# Substitutions in a minibinder against PatD

The target was the cyanobacterial heterocyst frequency control protein PatD: MLSNFHYQSYQEFAAILDELQANANSAQLDVAQLRRVFEQAQQLFRQQIVTMDTSDLAPSIASRVHSYHTEIDKQLRLLGVDVSFLQAARQPATIAARKAQICTRIQTLINYCQVLLEVGE

The starting binder had 85 residues: SDEEKKKRKEIRKAAKIYAKALENGENPFVEPFITFALKKANKDDDELHDMLEELHNLVEKLLNGDEEAKEKIIKQLKRIIKYLE

In silico complex, binder last:
Amino acid sequence: MLSNFHYQSYQEFAAILDELQANANSAQLDVAQLRRVFEQAQQLFRQQIVTMDTSDLAPSIASRVHSYHTEIDKQLRLLGVDVSFLQAARQPATIAARKAQICTRIQTLINYCQVLLEVGE
Amino acid sequence: SDEEKKKRKEIRKAAKIYAKALENGENPFVEPFITFALKKANKDDDELHDMLEELHNLVEKLLNGDEEAKEKIIKQLKRIIKYLE
Repeated sequence: MLSNFHYQSYQEFAAILDELQANANSAQLDVAQLRRVFEQAQQLFRQQIVTMDTSDLAPSIASRVHSYHTEIDKQLRLLGVDVSFLQAARQPATIAARKAQICTRIQTLINYCQVLLEVGE
Repeated sequence: SDEEKKKRKEIRKAAKIYAKALENGENPFVEPFITFALKKANKDDDELHDMLEELHNLVEKLLNGDEEAKEKIIKQLKRIIKYLE
């Protein structure tokens, strides 16, 4: 069973991911704002989620939680590079393709976070 | 320009460090190199950007458990080093 602090951390992460998705889907894409919101998501993950104490959880639940934390870390690292490619892109077709890739990866992160929230029930 | 030549040297030096680390059995995170190189690269250098994109794809494969991607990452870093000579 997850603590109230753990549950609140996942809720905060989900909120930042929703903001990130809204920025990525904006018709007037602001890449600098997208980068700032991404950095907020990454900071929260590193400061509040990676550091979670799972020692009181049943081993199967702790293993599942750690697996999702590992997958989230992977996706955040790759997303950071995706945003860097978007910042460097000049051609409309390249920008559109990068935006679509970013949106897909954000949705994956949202789905992982939703699973973690359901574990906490 | 002299500034562009300096930036190319900086990218090339970083690529050599990462390639050597991987060859020596170390497993550094390559993502910081890609971000660094994208910041330094001439925006019009489409070939370098394509090489960095292939490197990003290989890093994703490695993170997903494709251990053969490590050798391909080393080869791609060496292609980038040669290109920047």

The site was a largely helical face of PatD, where Leu78, Val81 and Phe85 formed a hydrophobic strip beside Asp82. Around it lay the target's basic Lys74, Arg77, Arg90, Arg98 and Arg105. The binder met this face with its second and third helices and nearby loops. All structures, and all effects on binding, were computed rather than measured.

1. The first candidate changed His56 to Tyr in the binder's third helix, where histidine lay across the strip and hydrogen-bonded to target Asp82. Given this substitution, the model expected improved binding, and the candidate became the parent sequence. Tyrosine kept those contacts and added hydrogen bonds to target Gln101 and Arg105, although binder Lys43 and Asp46 let go of target Arg90. The larger ring probably filled this spot better.

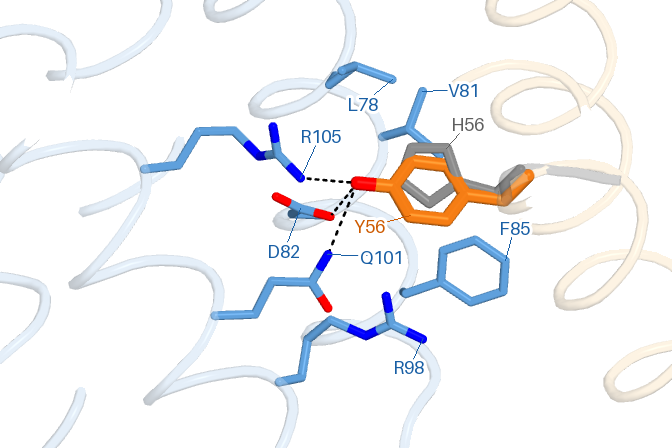
His56 to Tyr, with the old side chain gray, the new one orange and target residues, including Asp82, Gln101 and Arg105, blue. Throughout, dashed lines are the polar contacts of just the one model drawn; a bond that most other predictions lack is treated as absent in the text.

2. Leu38 to Lys came with Asp44 to Leu. The leucine, in the second helix, had rested against target Ser84 and Phe85, while the loop aspartate paired with target Arg90. Predicted binding went down sharply, and the complex could not be modelled reliably. Putting charge against a phenyl ring and removing a salt bridge could each have been costly.

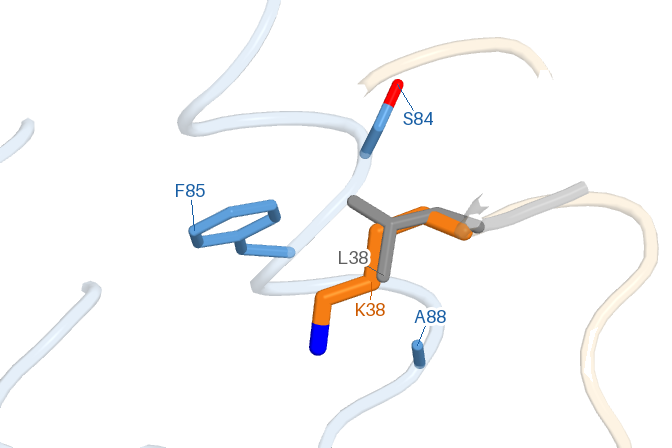
Leu38 to Lys beside target Ser84, Phe85 and Ala88.

3. Glu31 to Thr and Glu60 to Asp shortened two acids, which had formed salt bridges with target Arg77 and Arg105, respectively. For binding to the target, the pair was predicted to be detrimental. Asp60 kept its bridge, whereas Thr31 touched target Arg77 and Val81 without one. That pointed toward position 31, though neither substitution was tested alone.

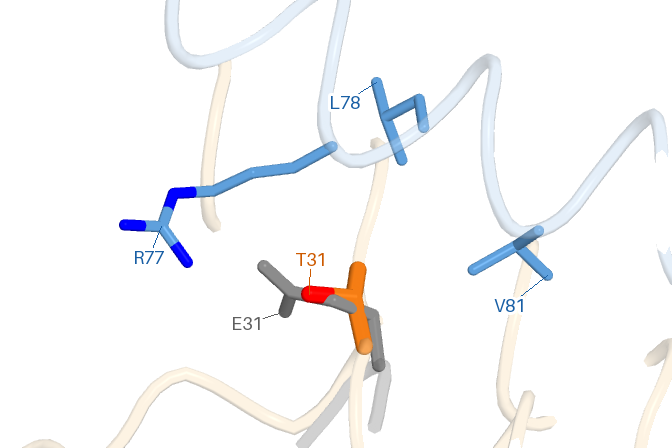
Glu31 to Thr beside target Arg77, Leu78 and Val81.

4. Leu52 to Val altered a third-helix residue that leaned on target Phe85. In this variant, the modelled interaction was strongly disfavoured. Valine only grazed the ring, suggesting that leucine's extra reach mattered.

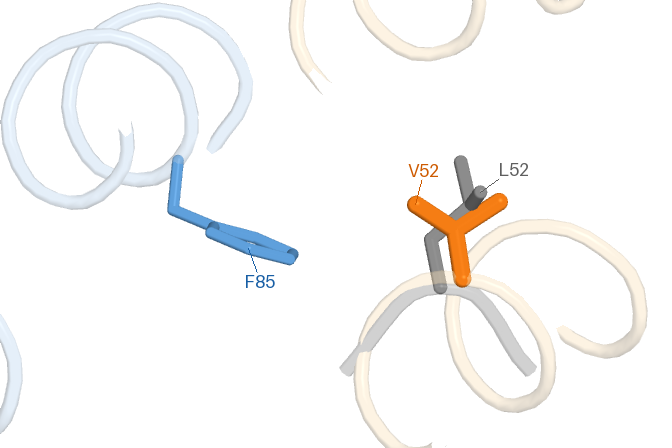
Leu52 to Val beside target Phe85.

5. Ile34 to Leu and Thr35 to Ala lay in the second helix. Isoleucine had contacted target Val81 and Phe85, while threonine just brushed Val81 and Ser84. The model expected essentially unaltered binding. Leu34 kept only the Val81 contact and Ala35 stayed marginal, so this edge seemed fairly tolerant.

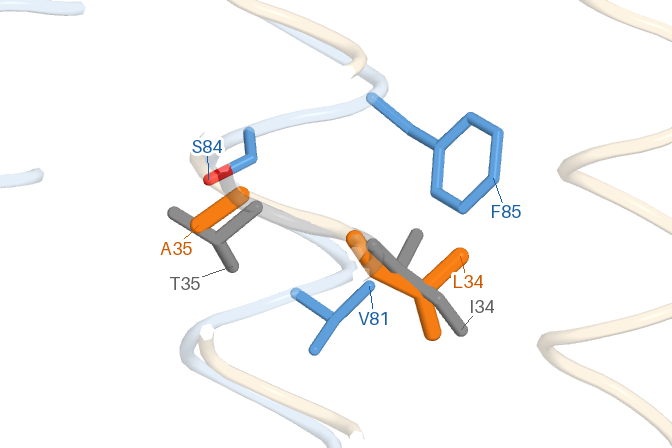
Ile34 to Leu and Thr35 to Ala near target Val81, Ser84 and Phe85.

6. Glu31 to Phe replaced the second-helix acid that paired with target Arg77 and touched Val81. Computed binding went down. The ring met target Arg77, Leu78 and Val81, but the salt bridge disappeared and binder Leu63 lost contact with Leu78. The added hydrophobic surface apparently did not compensate.

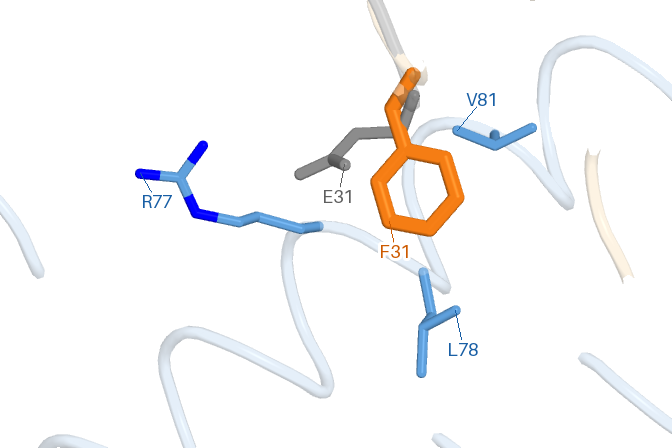
Glu31 to Phe with target Arg77, Leu78 and Val81.

7. Glu53 to Gln removed the charge from a third-helix residue that lay against target Phe85 and paired with Arg98. The substitution was predicted to be neutral. Glutamine stayed on the ring and hydrogen-bonded to the arginine, which presumably stood in for the salt bridge.

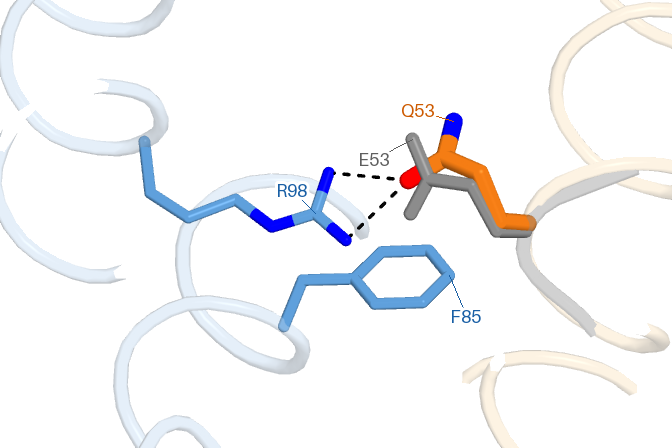
Glu53 to Gln with target Phe85 and Arg98.

8. Tyr56 to Gln was combined with Glu60 to Leu. Tyrosine had covered the strip and bonded to its polar neighbours, while glutamate touched target Leu78 and paired with Arg105. The predicted interaction was heavily disfavoured, and no dependable binding arrangement emerged. Losing the tyrosine's bulk was a plausible cause, but the two effects could not be separated.

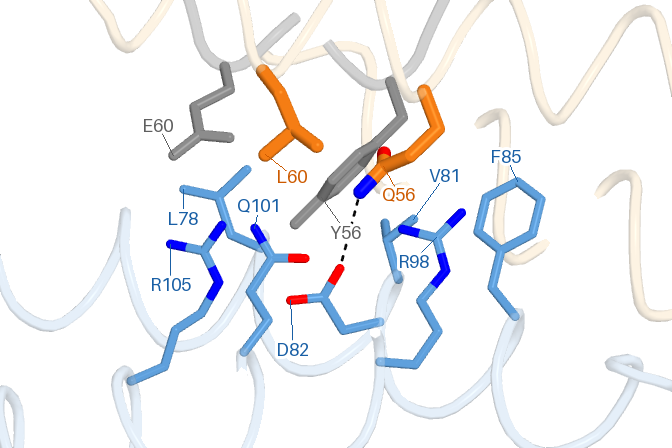
Tyr56 to Gln and Glu60 to Leu near target Leu78, Asp82, Phe85 and Arg105.

9. Glu31 to Gln put an amide in place of the acid beside target Arg77 and Val81. The model expected greatly diminished binding. Glutamine kept Val81 but left Arg77 entirely, while binder Tyr56 gained a hydrogen bond to the backbone of target Leu78. Losing the arginine may have mattered in this parent sequence, but the contacts did not explain so large a drop.

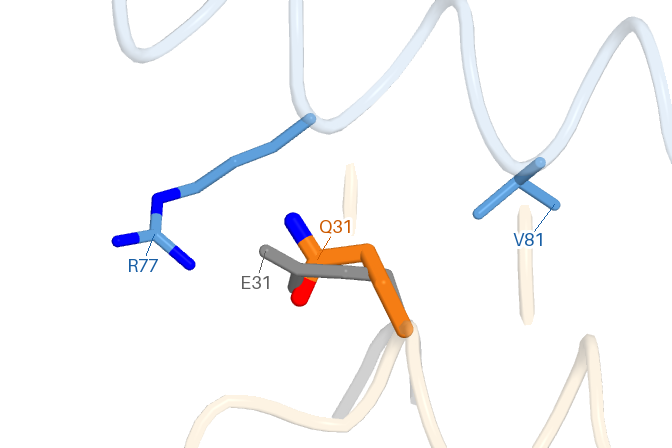
Glu31 to Gln beside target Arg77 and Val81.

10. His49 to Tyr and Glu53 to Tyr lay one turn apart on the third helix. Histidine had scarcely reached target Phe85 and Ala88, while glutamate met Phe85 and Arg98. Predicted binding went up, and both substitutions joined Tyr56 in the parent sequence. Tyr49 nestled against target Phe85, Ala88, Ala89 and Thr94, hydrogen-bonding to Arg98 and the Phe85 backbone. Tyr53 lay along Phe85 and Arg98, and binder Lys43 and Asp46 regained target Arg90. Together the rings probably enclosed Phe85 more fully.

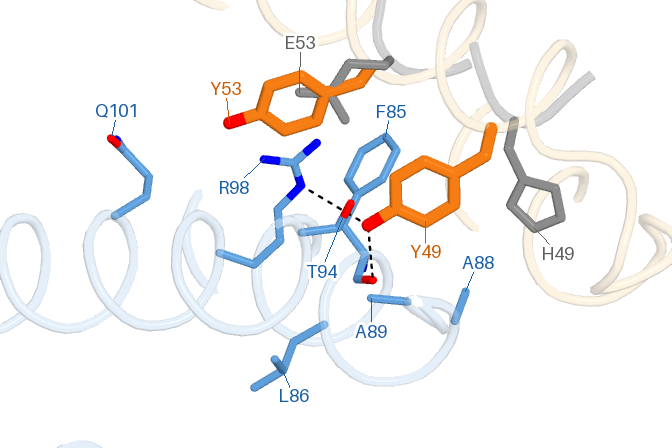
His49 to Tyr and Glu53 to Tyr among target Phe85, Ala88, Ala89, Thr94 and Arg98.

11. Asp46 to Glu lengthened a partner of target Arg90, and Tyr56 to Met replaced the ring bonded to target Leu78, Asp82 and Arg105. The pair was computed to be neutral for binding. Glu46 only skimmed Arg90, and binder Lys43 lost its bond there. Methionine still covered the strip without any hydrogen bonds, suggesting that nonpolar coverage was much of what position 56 supplied.

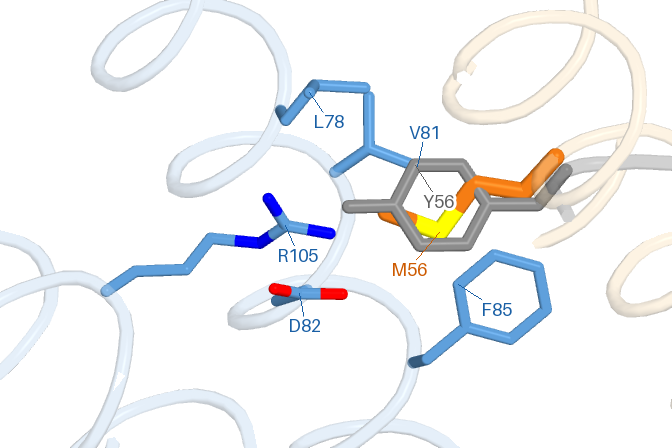
Tyr56 to Met with target Leu78, Val81, Asp82 and Phe85.

12. Glu31 to Asp shortened the partner of target Arg77, and Tyr49 to Ala removed the ring lying against target Phe85, Ala89 and Thr94. In this variant, the modelled interaction was disfavoured. Asp31 kept the salt bridge but lost target Val81, while Ala49 hardly reached Phe85. The space vacated at position 49 seemed the likelier cause.

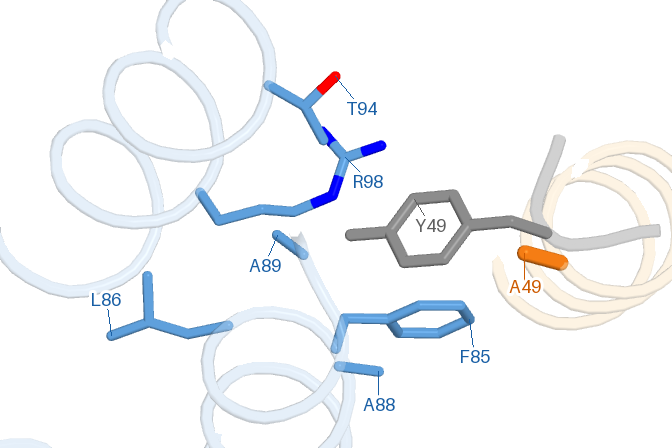
Tyr49 to Ala near target Phe85, Ala89, Thr94 and Arg98.

13. Phe29 to Trp enlarged a binder loop residue resting on target Arg77. The model expected binding to be about unaltered. Tryptophan met the same arginine and apparently found nothing more to grip, while binder Ile34 slipped off target Val81.

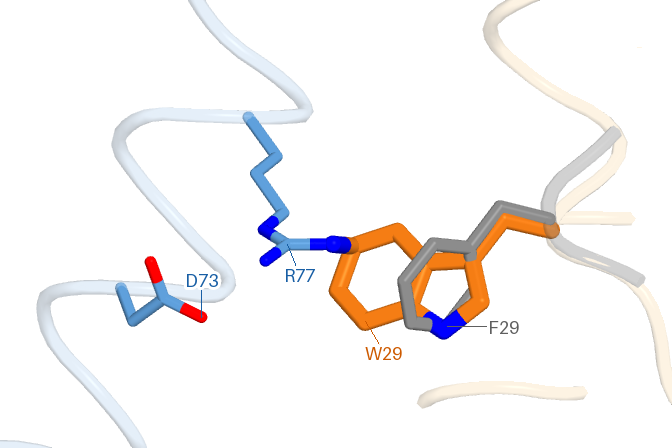
Phe29 to Trp beside target Asp73 and Arg77.

14. Glu31 to Ser came with Leu63 to Ala. The acid had engaged target Arg77 and Val81, and the third-helix leucine had touched target Lys74 and Leu78. Predicted binding stayed roughly put. Ser31 merely brushed Val81, Ala63 kept only Lys74, and binder Ile34 lost Val81. The contacts did not explain this tolerance, though the added tyrosines may have made the Arg77 bridge less important.

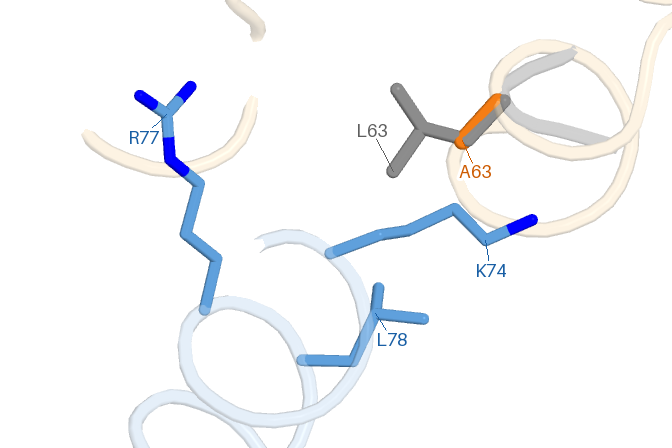
Leu63 to Ala beside target Lys74, Arg77 and Leu78.

15. Asp46 to Glu was paired with Tyr49 to Val, changing the acid at target Arg90 and the ring spanning target Phe85 to Arg98. The combination was predicted to be detrimental. Valine touched only Phe85, and binder positions 43 and 46 both released Arg90. Since Glu46 had been tolerated in candidate 11, the missing tyrosine was the stronger suspect.

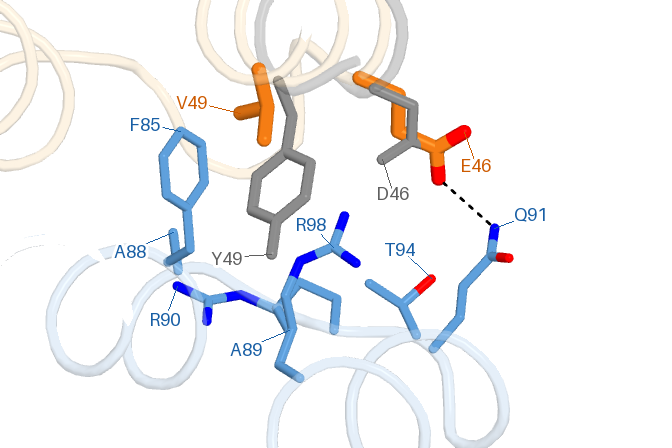
Tyr49 to Val and Asp46 to Glu near target Phe85, Arg90, Gln91 and Arg98.

16. Glu31 to Met replaced the partner of target Arg77, while Tyr53 to Glu restored the original acid against target Phe85 and Arg98. The computed interaction was disfavoured. Methionine touched only target Val81. Glu53 paired with Arg98 again, but binder Tyr49 lost its bond to that arginine, and Tyr56 fitted less closely against target Asp82. Either substitution could have been responsible.

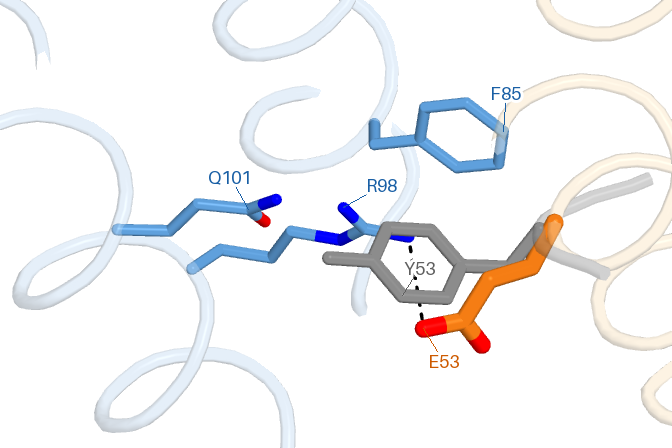
Tyr53 to Glu with target Phe85, Arg98 and Gln101.

17. Glu60 to Val changed the third-helix acid that touched target Leu78 and paired with Arg105. The model expected little change in binding. Valine kept the Leu78 contact, while binder Ile34 drew away from target Val81. The salt bridge therefore looked dispensable here.

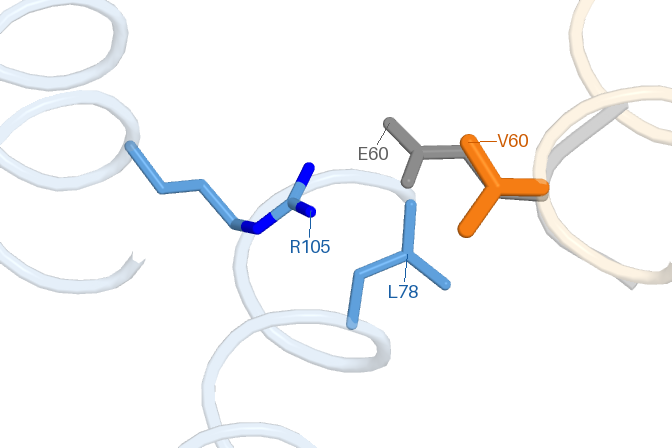
Glu60 to Val beside target Leu78 and Arg105.

18. Tyr53 to Leu and Tyr56 to Arg replaced two rings, one against target Phe85 and Arg98 and the other across the strip. Predicted binding fell steeply. Arg56 paired with target Asp82 and bonded to Gln101, but lost Leu78 and sat close to target Arg98 and Arg105. Leu53 kept only Phe85, and binder Tyr49 lost its bond to Arg98. Charge repulsion and reduced coverage probably outweighed the new salt bridge.

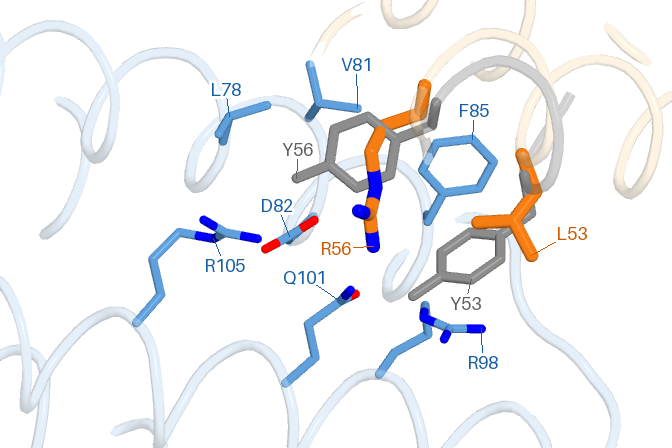
Tyr56 to Arg and Tyr53 to Leu among target Asp82, Phe85, Arg98 and Arg105.

Candidate 10 was the best overall, carrying His49 to Tyr, Glu53 to Tyr and His56 to Tyr. Its interface was modelled with confidence, and it was predicted to bind far better than the starting design.

Its sequence was: SDEEKKKRKEIRKAAKIYAKALENGENPFVEPFITFALKKANKDDDELYDMLYELYNLVEKLLNGDEEAKEKIIKQLKRIIKYLE

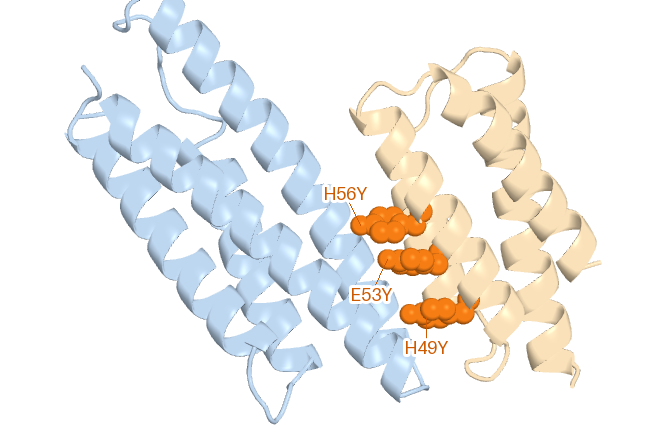
The final complex, with PatD pale blue, the binder pale orange and the substituted Tyr49, Tyr53 and Tyr56 as orange spheres.

The predictions favoured a binder that surrounded PatD's Phe85 and covered Leu78 and Val81 with large, uncharged side chains. The third helix carried most of this, with tyrosines at 49 and 53, leucine at 52, and tyrosine at 56, where methionine also appeared acceptable. Binder Leu38 flanked Phe85, while Glu31, Asp44 and Asp46 met the target's basic rim. Glutamate was the safest choice at 31, although serine passed in one combination. Charge was optional at 53 and 60, and positions 29, 34, 35 and 63 tolerated the substitutions tried. The predictions argued against shortening Leu52 and, on the evidence of paired substitutions only, against small residues at 49, glutamine or arginine at 56, and lysine at 38 combined with loss of the acid at 44.